Scientist: The target is a DRBM domain-containing protein from Gloeophyllaceae: MPVQHPTMHLNNFLQAHGGTQQMEMRQSEEGPNHERKWRVVVFINNIQYGTGLGHDLTAAKKAAAQETLTLISANGNRLLG

The starting antibody Fv, with heavy (HC) and light (LC) chains each numbered sequentially, is: VH: EVQLVESGGGLVQPKGSLKLSCAASGFTFSDAWMNWVRQAPGKGLEWVARIESKSDLYATYYADSVKDRFTISRDDSQSMLYLQMNNLKTEDTAMYYCVRSDYILVGPGRLYYLEYWGQGTLVTVSA VL: DIQMTQSTSSLSASLGDRVTISCRASQDINGNVNWYQQKPDGTVKVLIYYADRLASGVPSRFSGSGSGTDYSLTISNLEQEDIATYFCQQKSFTSSTFGGGTKLEIK

Computed backbone of the complex, before any changes:
């Protein structure tokens, strides 16, 4: 279930669980020029979490943050285990 | 069984070029993260480059020591990994290994590590 | 790139000893370190993931510890088969860096 402002929600979660310094968002621009897409991958403690695609960087970041929140929620709101 | 067979090594002069190949079998190649790791004679291991899976959009990463001189690439239809090495230097002399990453789950995330190593191909850069 | 330093390049010990091999990162890597064993024939295998998680099939006499910038691999009850060179490796999302290695010999 998507949230409004998933990047903000992910930052808030991390602040409550050891700080946002644990997170790195890897971004890349992929595809041919007329179909250029952005890809964002969230890493927390160098462990790969959610991936997002979008036609701009903001959309890709939101999608990646949302998938990351979904994964964390499915893991009982825990990062490691 | 996973097999990784490197080829294309040899003797080359400084500033020369060489292209290494790695033939892979025993797994779905397009799903794998692939790496080159080298070891200079009598020295330690040095990671050189990584190319990620099709689902990770073939993202590439390089060690600072080889950036802008080496290019990692792959051909998933032939299950081949490549390393194009340009402007070679004597410090590039090493055994070059083709290495497949694998991962474990840490909570809901993936932690990658170097699991399957080929036998290596020797590159000697000498004037 | 993050620098990984193994200050001890070679180490001699006796069968049955406890041996500790150290590794220091140039910046906090938050436990993101793997340990590898390279046998004299050149074969390499992973021993420890993520600082302290034992890889499948690795004897329990191997263990890892550490945090921040300082990490160690410990081998308890040293056996003849443990003659090898041991490498720490940090992995960030853009790079991967090995330490220089610690060669372990049995007296």
């Amino acid at each position: 279930m998507p949230v409004q402002h998933p990047t903000m929600h992910l930052n808030n979660f991390l602040q409550a669980h050891g700080g946002t310094q644990q997170m790195e968002m890897r971004q890349s621009e992929e595809g041919p020029n007329h179909e250029r897409k952005w890809r964002v991958v969230v890493f927390i403690n160098n462990i790969q979490y959610g991936t997002g695609l979008g036609h701009d960087l903001t959309a890709a970041k939101k999608a990646a943050a949302q998938e990351t929140l979904t994964l964390i929620s499915a893991n009982g709101n825990r990062l490691l285990g | 069984e996973v097999q990784l067979v490197e080829s294309g090594g040899g003797l080359v002069q400084p500033k020369g070029s060489l292209k290494l190949s790695c033939a892979a079998s025993g797994f779905t190649f397009s799903d794998a993260w692939m790496n080159w790791v080298r070891q200079a004679p009598g020295k330690g291991l040095e990671w050189v480059a990584r190319i990620e899976s099709k689902s990770d959009l073939y993202a590439t990463y390089y060690a600072d020591s080889v950036k802008d001189r080496f290019t990692i690439s792959r051909d998933d239809s032939q299950s081949m990994l490549y390393l194009q090495m340009n402007n070679l230097k004597t410090e590039d002399t090493a055994m070059y290994y083709c290495v497949r990453s694998d991962y474990i789950l840490v909570g809901p995330g993936r932690l990658y590590y170097l699991e399957y190593w080929g036998q290596g191909t020797l590159v000697t850069v000498s004037a | 790139d993050i620098q990984m330093t193994q200050s001890t390049s070679s180490l001699s010990a006796s069968l049955g000893d406890r041996v500790t091999i150290s590794c220091r990162a140039s910046q906090d890597i938050n436990g993101n370190v793997n340990w590898y064993q390279q046998k004299p024939d050149g074969t390499v295998k992973v021993l420890i993931y993520y600082a302290d998680r034992l890889a499948s099939g690795v004897p329990s006499r191997f263990s890892g510890s550490g945090s921040g910038t300082d990490y160690s691999l410990t081998i308890s009850n040293l056996e003849q088969e443990d003659i090898a060179t041991y490498f720490c490796q940090q992995k960030s999302f853009t790079s991967s860096t090995f330490g220089g290695g610690t060669k372990l010999e049995i007296k």

Colleague: All structures and outcomes here come from computation, not from measurement.

Scientist: HC P108, in CDR-H3, rests against target Y49, L71, N75 and L79. Is P108E predicted to enhance binding?

Colleague: No, it reduces predicted binding, and the variant cannot be placed reliably. A charge probably suits this largely nonpolar patch poorly. The starting design remains our reference, the best so far.

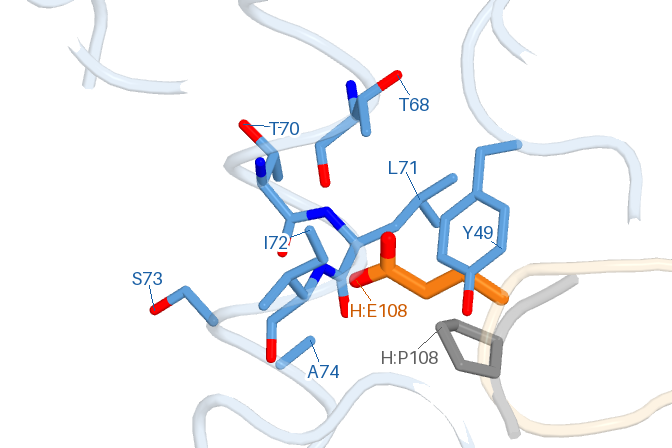
HC P108E near target Y49 and L71, with the old side chain gray, the new one orange and target residues blue. Only one of the repeated predictions is pictured each time, with dashes for its possible hydrogen bonds; the text counts only contacts that most of the models share.

Scientist: LC F93, in CDR-L3, lies against target E24, R26 and F43. Does F93I give better predicted affinity?

Colleague: Yes, and it becomes the reference. Isoleucine keeps those partners, and HC L111 gains contact with target I47, though hydrogen bonds to target R39 and N45 disappear. A smaller hydrophobic group may sit more easily on these strands.

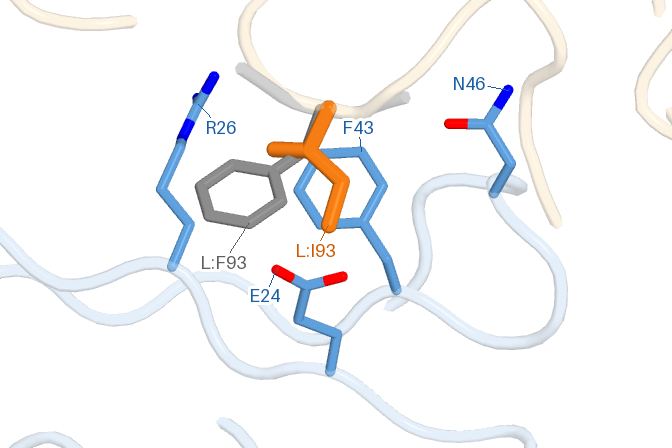
LC F93I with target E24, R26 and F43.

Scientist: HC L57 contacts target E30 and R39, while LC R53 grazes target L80. Is HC L57F/LC R53Y predicted to strengthen or weaken binding?

Colleague: To weaken it, with no dependable pose. Either new ring could be too bulky, but the pair hides which.

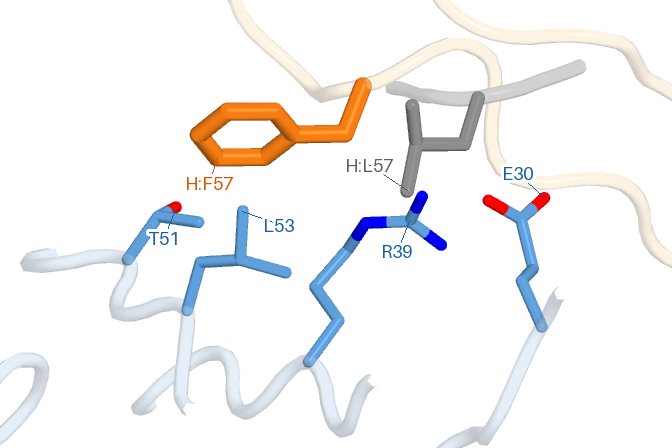
HC L57F with target E30, R39 and L53.

Scientist: HC P108 still meets target Y49, L71 and N75, and HC Y112 brushes target Q48. Does HC P108G/Y112H enhance modelled binding?

Colleague: Yes, greatly, so both enter the reference. G108 only skims the proline's partners, but H112 hydrogen-bonds to target Q48. Further hydrogen bonds join HC D56 to target Q48, the HC G107 backbone to target Y49, and LC R53 to the target L80 backbone. Glycine may let the loop settle while histidine supplies a better-placed polar group, though neither can be credited alone.

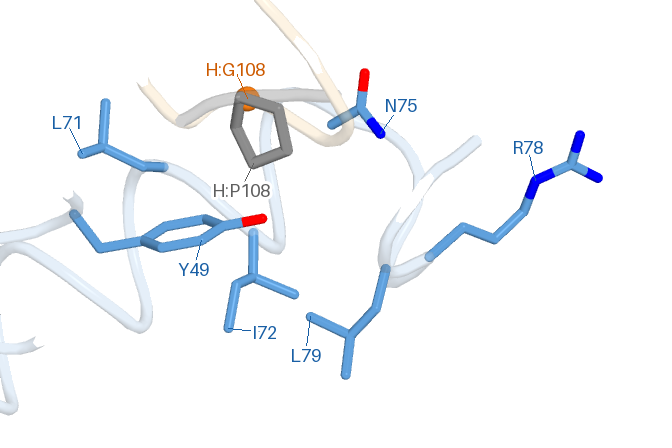
HC P108G with target Y49, L71 and N75.

Scientist: Given that light contact at HC G108, does G108Q improve predicted affinity over the reference?

Colleague: No, it is far poorer. Glutamine does reach target L71, A74 and N75 on the helix, but extra contact need not help. The loop probably benefits from glycine's small size or backbone freedom.

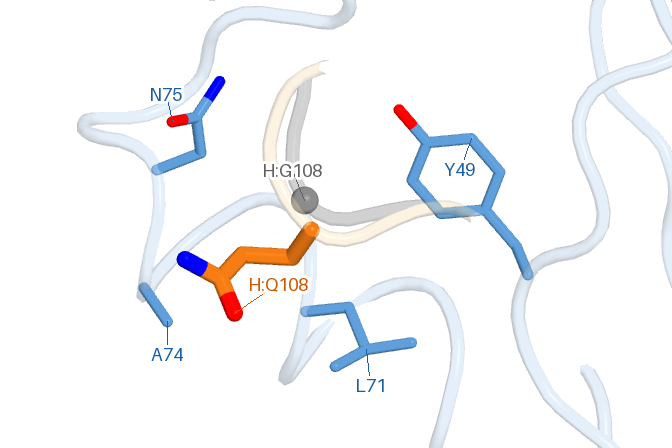
HC G108Q with target L71, A74 and N75.

Scientist: HC L57 leans on target R39, and HC E115 has no lasting target contact. Does HC L57A/E115A strengthen or weaken predicted binding?

Colleague: It strengthens it, and both are kept. Alanine 57 still touches target R39, which gains a hydrogen bond from the HC S55 backbone but loses its salt bridge to HC D56. A115 stays off the target. Less bulk may let CDR-H2 approach closer, although an indirect effect from 115 is possible.

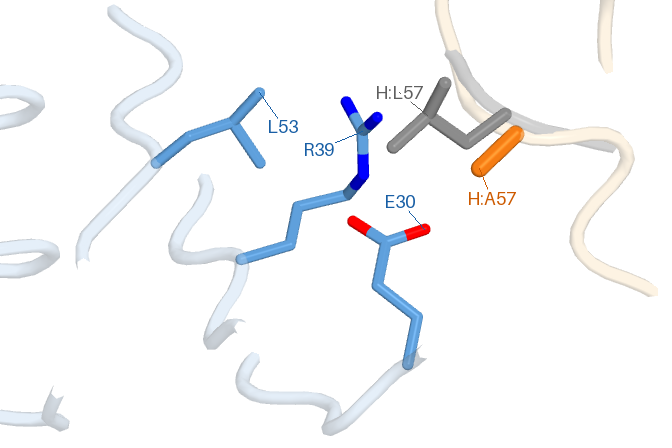
HC L57A with target E30, R39 and L53.

Scientist: HC G109 skims target I47, Q48 and Y49, and the LC S92 backbone hydrogen-bonds to target N46. Is HC G109E/LC S92H expected to enhance binding?

Colleague: No, predicted binding drops sharply, and no clear pose emerges. Glutamate may not fit where CDR-H3 runs along the target strand, though histidine could also be responsible.

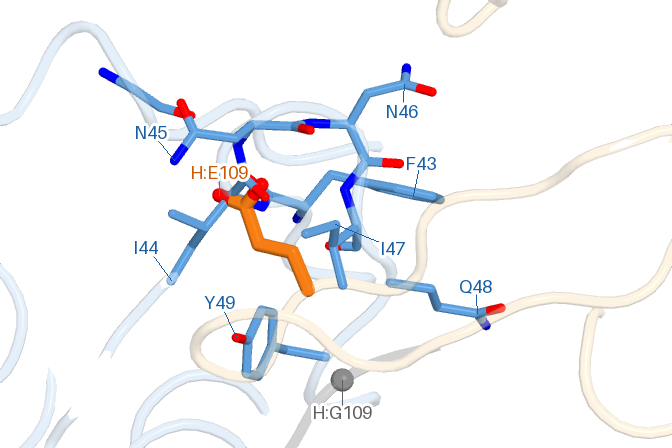
HC G109E near target I47, Q48 and Y49.

Scientist: HC L111 sits against target I47. Does L111W give better predicted affinity?

Colleague: No, far poorer, and the model cannot settle on a placement. Tryptophan is probably too large for the space leucine fills.

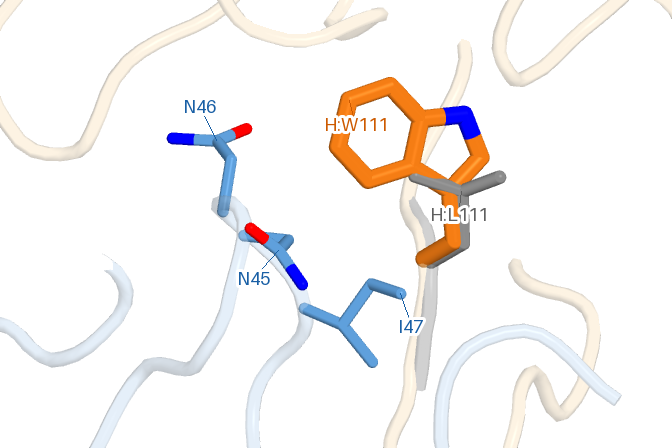
HC L111W near target N45, N46 and I47.

Scientist: HC A57 touches target R39. LC I93 contacts target E24, R26 and F43, and its backbone hydrogen-bonds to that arginine. Which way does HC A57F/LC I93F move predicted binding?

Colleague: It weakens it. F57 adds contact with target L53, but the bond from HC S55 to target R39 goes. The F93 backbone bonds to target N46 instead of R26. This fits the earlier preference for isoleucine, without isolating the effect at 57.

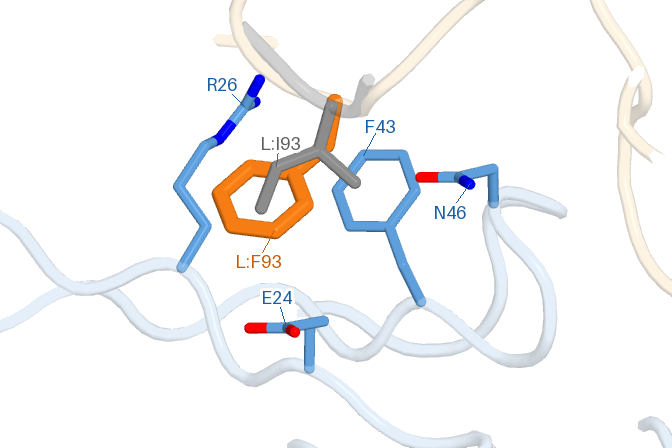
LC I93F with target E24, R26, F43 and N46.

Scientist: HC V106 contacts target I47 and L80, and the backbones of HC V106 and G107 both hydrogen-bond to target Y49. Does HC V106F/G107P enhance predicted binding?

Colleague: No, it reduces it greatly. F106 retains only target L80, P107 meets target N75, and both bonds to Y49 vanish. Proline lacks an amide hydrogen and restricts the backbone, so it, the larger ring, or both may displace the loop.

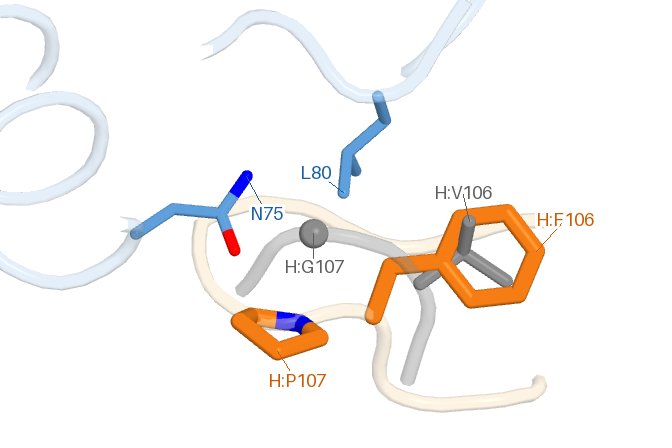
HC V106F/G107P with target N75 and L80.

Scientist: With HC A57 against target R39 and HC G108 just reaching Y49 and the target helix, does HC A57D/G108N give better predicted affinity?

Colleague: No, far poorer, and the pose is uncertain. Aspartate could pair with target R39, but target E30 is nearby too. Losing glycine 108 may be explanation enough, given the glutamine result.

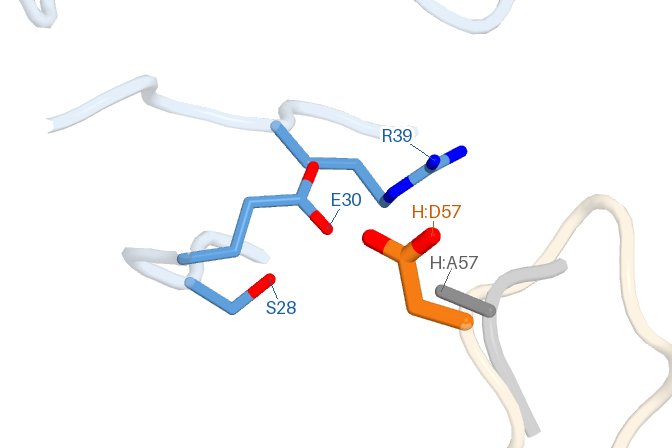
HC A57D near target E30 and R39.

Scientist: HC L111 contacts target I47, and LC R53 hydrogen-bonds to the target L80 backbone. Is HC L111I/LC R53N predicted to strengthen or weaken binding?

Colleague: To weaken it greatly. I111 touches target I47 and L80, but N53 loses hold of the target, and HC V106 and G107 lose their bonds to target Y49. Asparagine is probably too short, and isoleucine's branching may disturb CDR-H3.

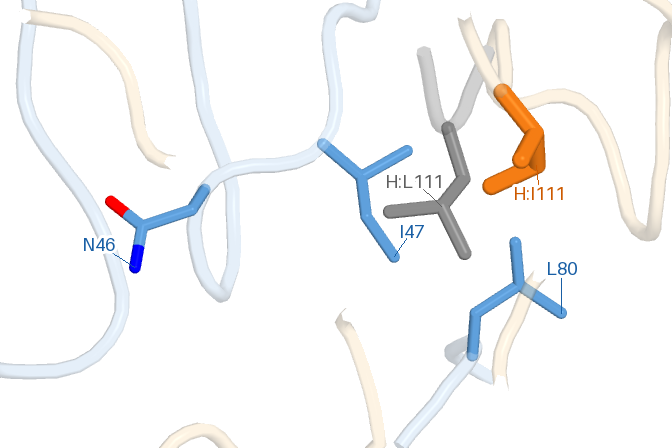
HC L111I with target N46, I47 and L80.

Scientist: LC K91 hydrogen-bonds to target N46 through backbone and side chain, while LC I93 covers target E24, R26 and F43. Does LC K91Y/I93F enhance modelled binding?

Colleague: No, it falls steeply, and the antibody shifts. Y91 merely brushes target Q48, F93 slides toward target R39 and V41, and the salt bridge from HC E52 to target R26 breaks. Two rings may be more than CDR-L3 can accommodate in its former position.

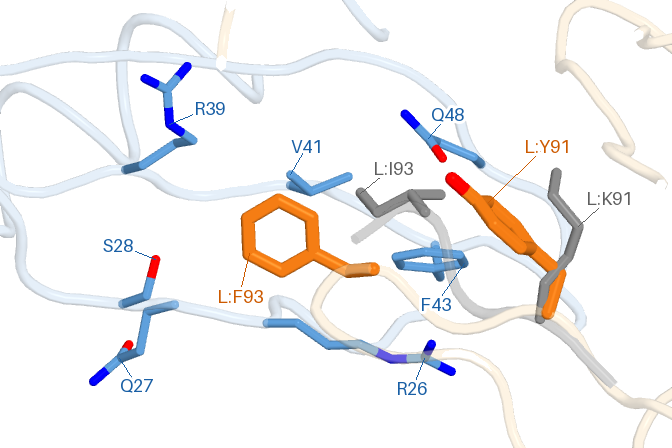
LC K91Y/I93F with target R26, R39, V41, F43 and Q48.

Scientist: HC G109 lies beside target I47 to Y49, and LC R53 bonds to the target L80 backbone. Does HC G109L/LC R53Y give better predicted affinity?

Colleague: No, far poorer, with no trustworthy pose. Leucine may crowd the strand, and tyrosine may not reproduce arginine's bond. Neither position is varied alone, so the cause stays open.

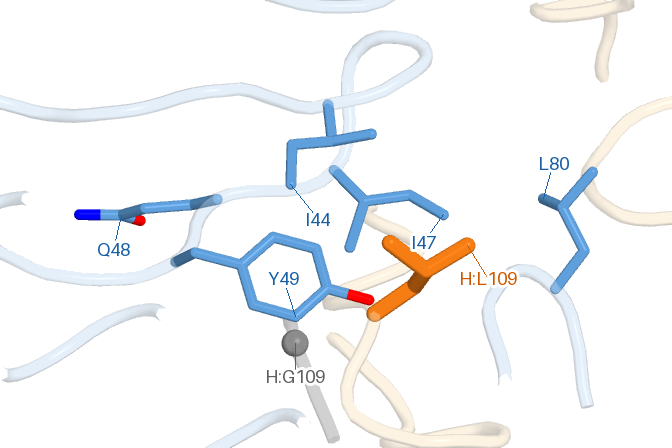
HC G109L near target I47, Q48 and Y49.

Scientist: HC E52 forms a salt bridge with target R26. LC Y50 touches target N45 and L80 and hydrogen-bonds to the N45 backbone. Does HC E52L/LC Y50F strengthen or weaken predicted binding?

Colleague: It weakens it greatly. L52 makes no stable contact, and F50 keeps its packing but lacks the hydroxyl for the hydrogen bond. LC I93 also loses its bond to target R26. Removing either polar anchor could account for the drop.

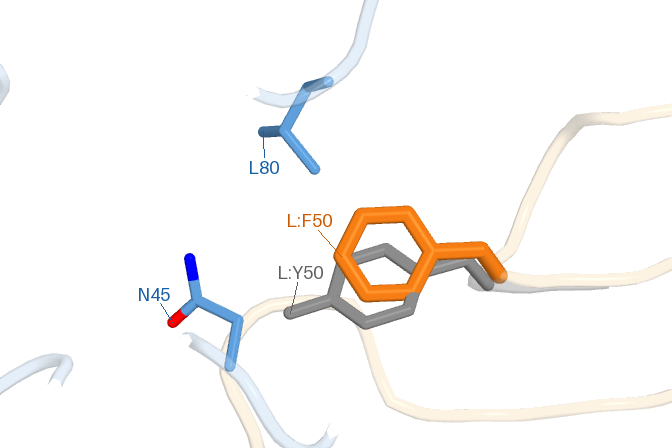
LC Y50F with target N45 and L80.

Scientist: Which design comes out best across the rounds?

Colleague: The one carrying HC L57A/P108G/Y112H/E115A and LC F93I, with a confidently modelled interface and far better predicted binding than the start: VH: EVQLVESGGGLVQPKGSLKLSCAASGFTFSDAWMNWVRQAPGKGLEWVARIESKSDAYATYYADSVKDRFTISRDDSQSMLYLQMNNLKTEDTAMYYCVRSDYILVGGGRLHYLAYWGQGTLVTVSA VL: DIQMTQSTSSLSASLGDRVTISCRASQDINGNVNWYQQKPDGTVKVLIYYADRLASGVPSRFSGSGSGTDYSLTISNLEQEDIATYFCQQKSITSSTFGGGTKLEIK

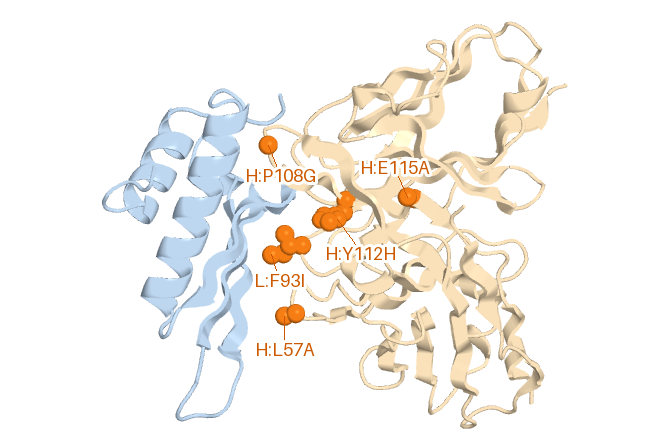
The final complex, with the target pale blue, the binder pale orange and side chains that differ from the start as orange spheres.

Scientist: What does this target want from a binder?

Colleague: The predictions favor a CDR-H3 whose backbone hydrogen-bonds to target Q48 and Y49. That goes with glycines at HC 107 to 109, modest hydrophobic residues at HC V106 and L111 against target I47, and polar HC H112 at target Q48.

Around that loop, they favor acidic HC E52 opposite target R26, small HC A57 at target R39, and compact, hydrophobic LC I93 over target F43. LC Y50, R53 and K91 supply hydrogen bonds to target N45, L80 and N46, respectively.

They disfavor replacing those glycines, adding bulky rings at snug contacts, and stripping out polar anchors. The preferences at HC 108 and 111 and LC 93 are the firmest, since the others rest on paired substitutions.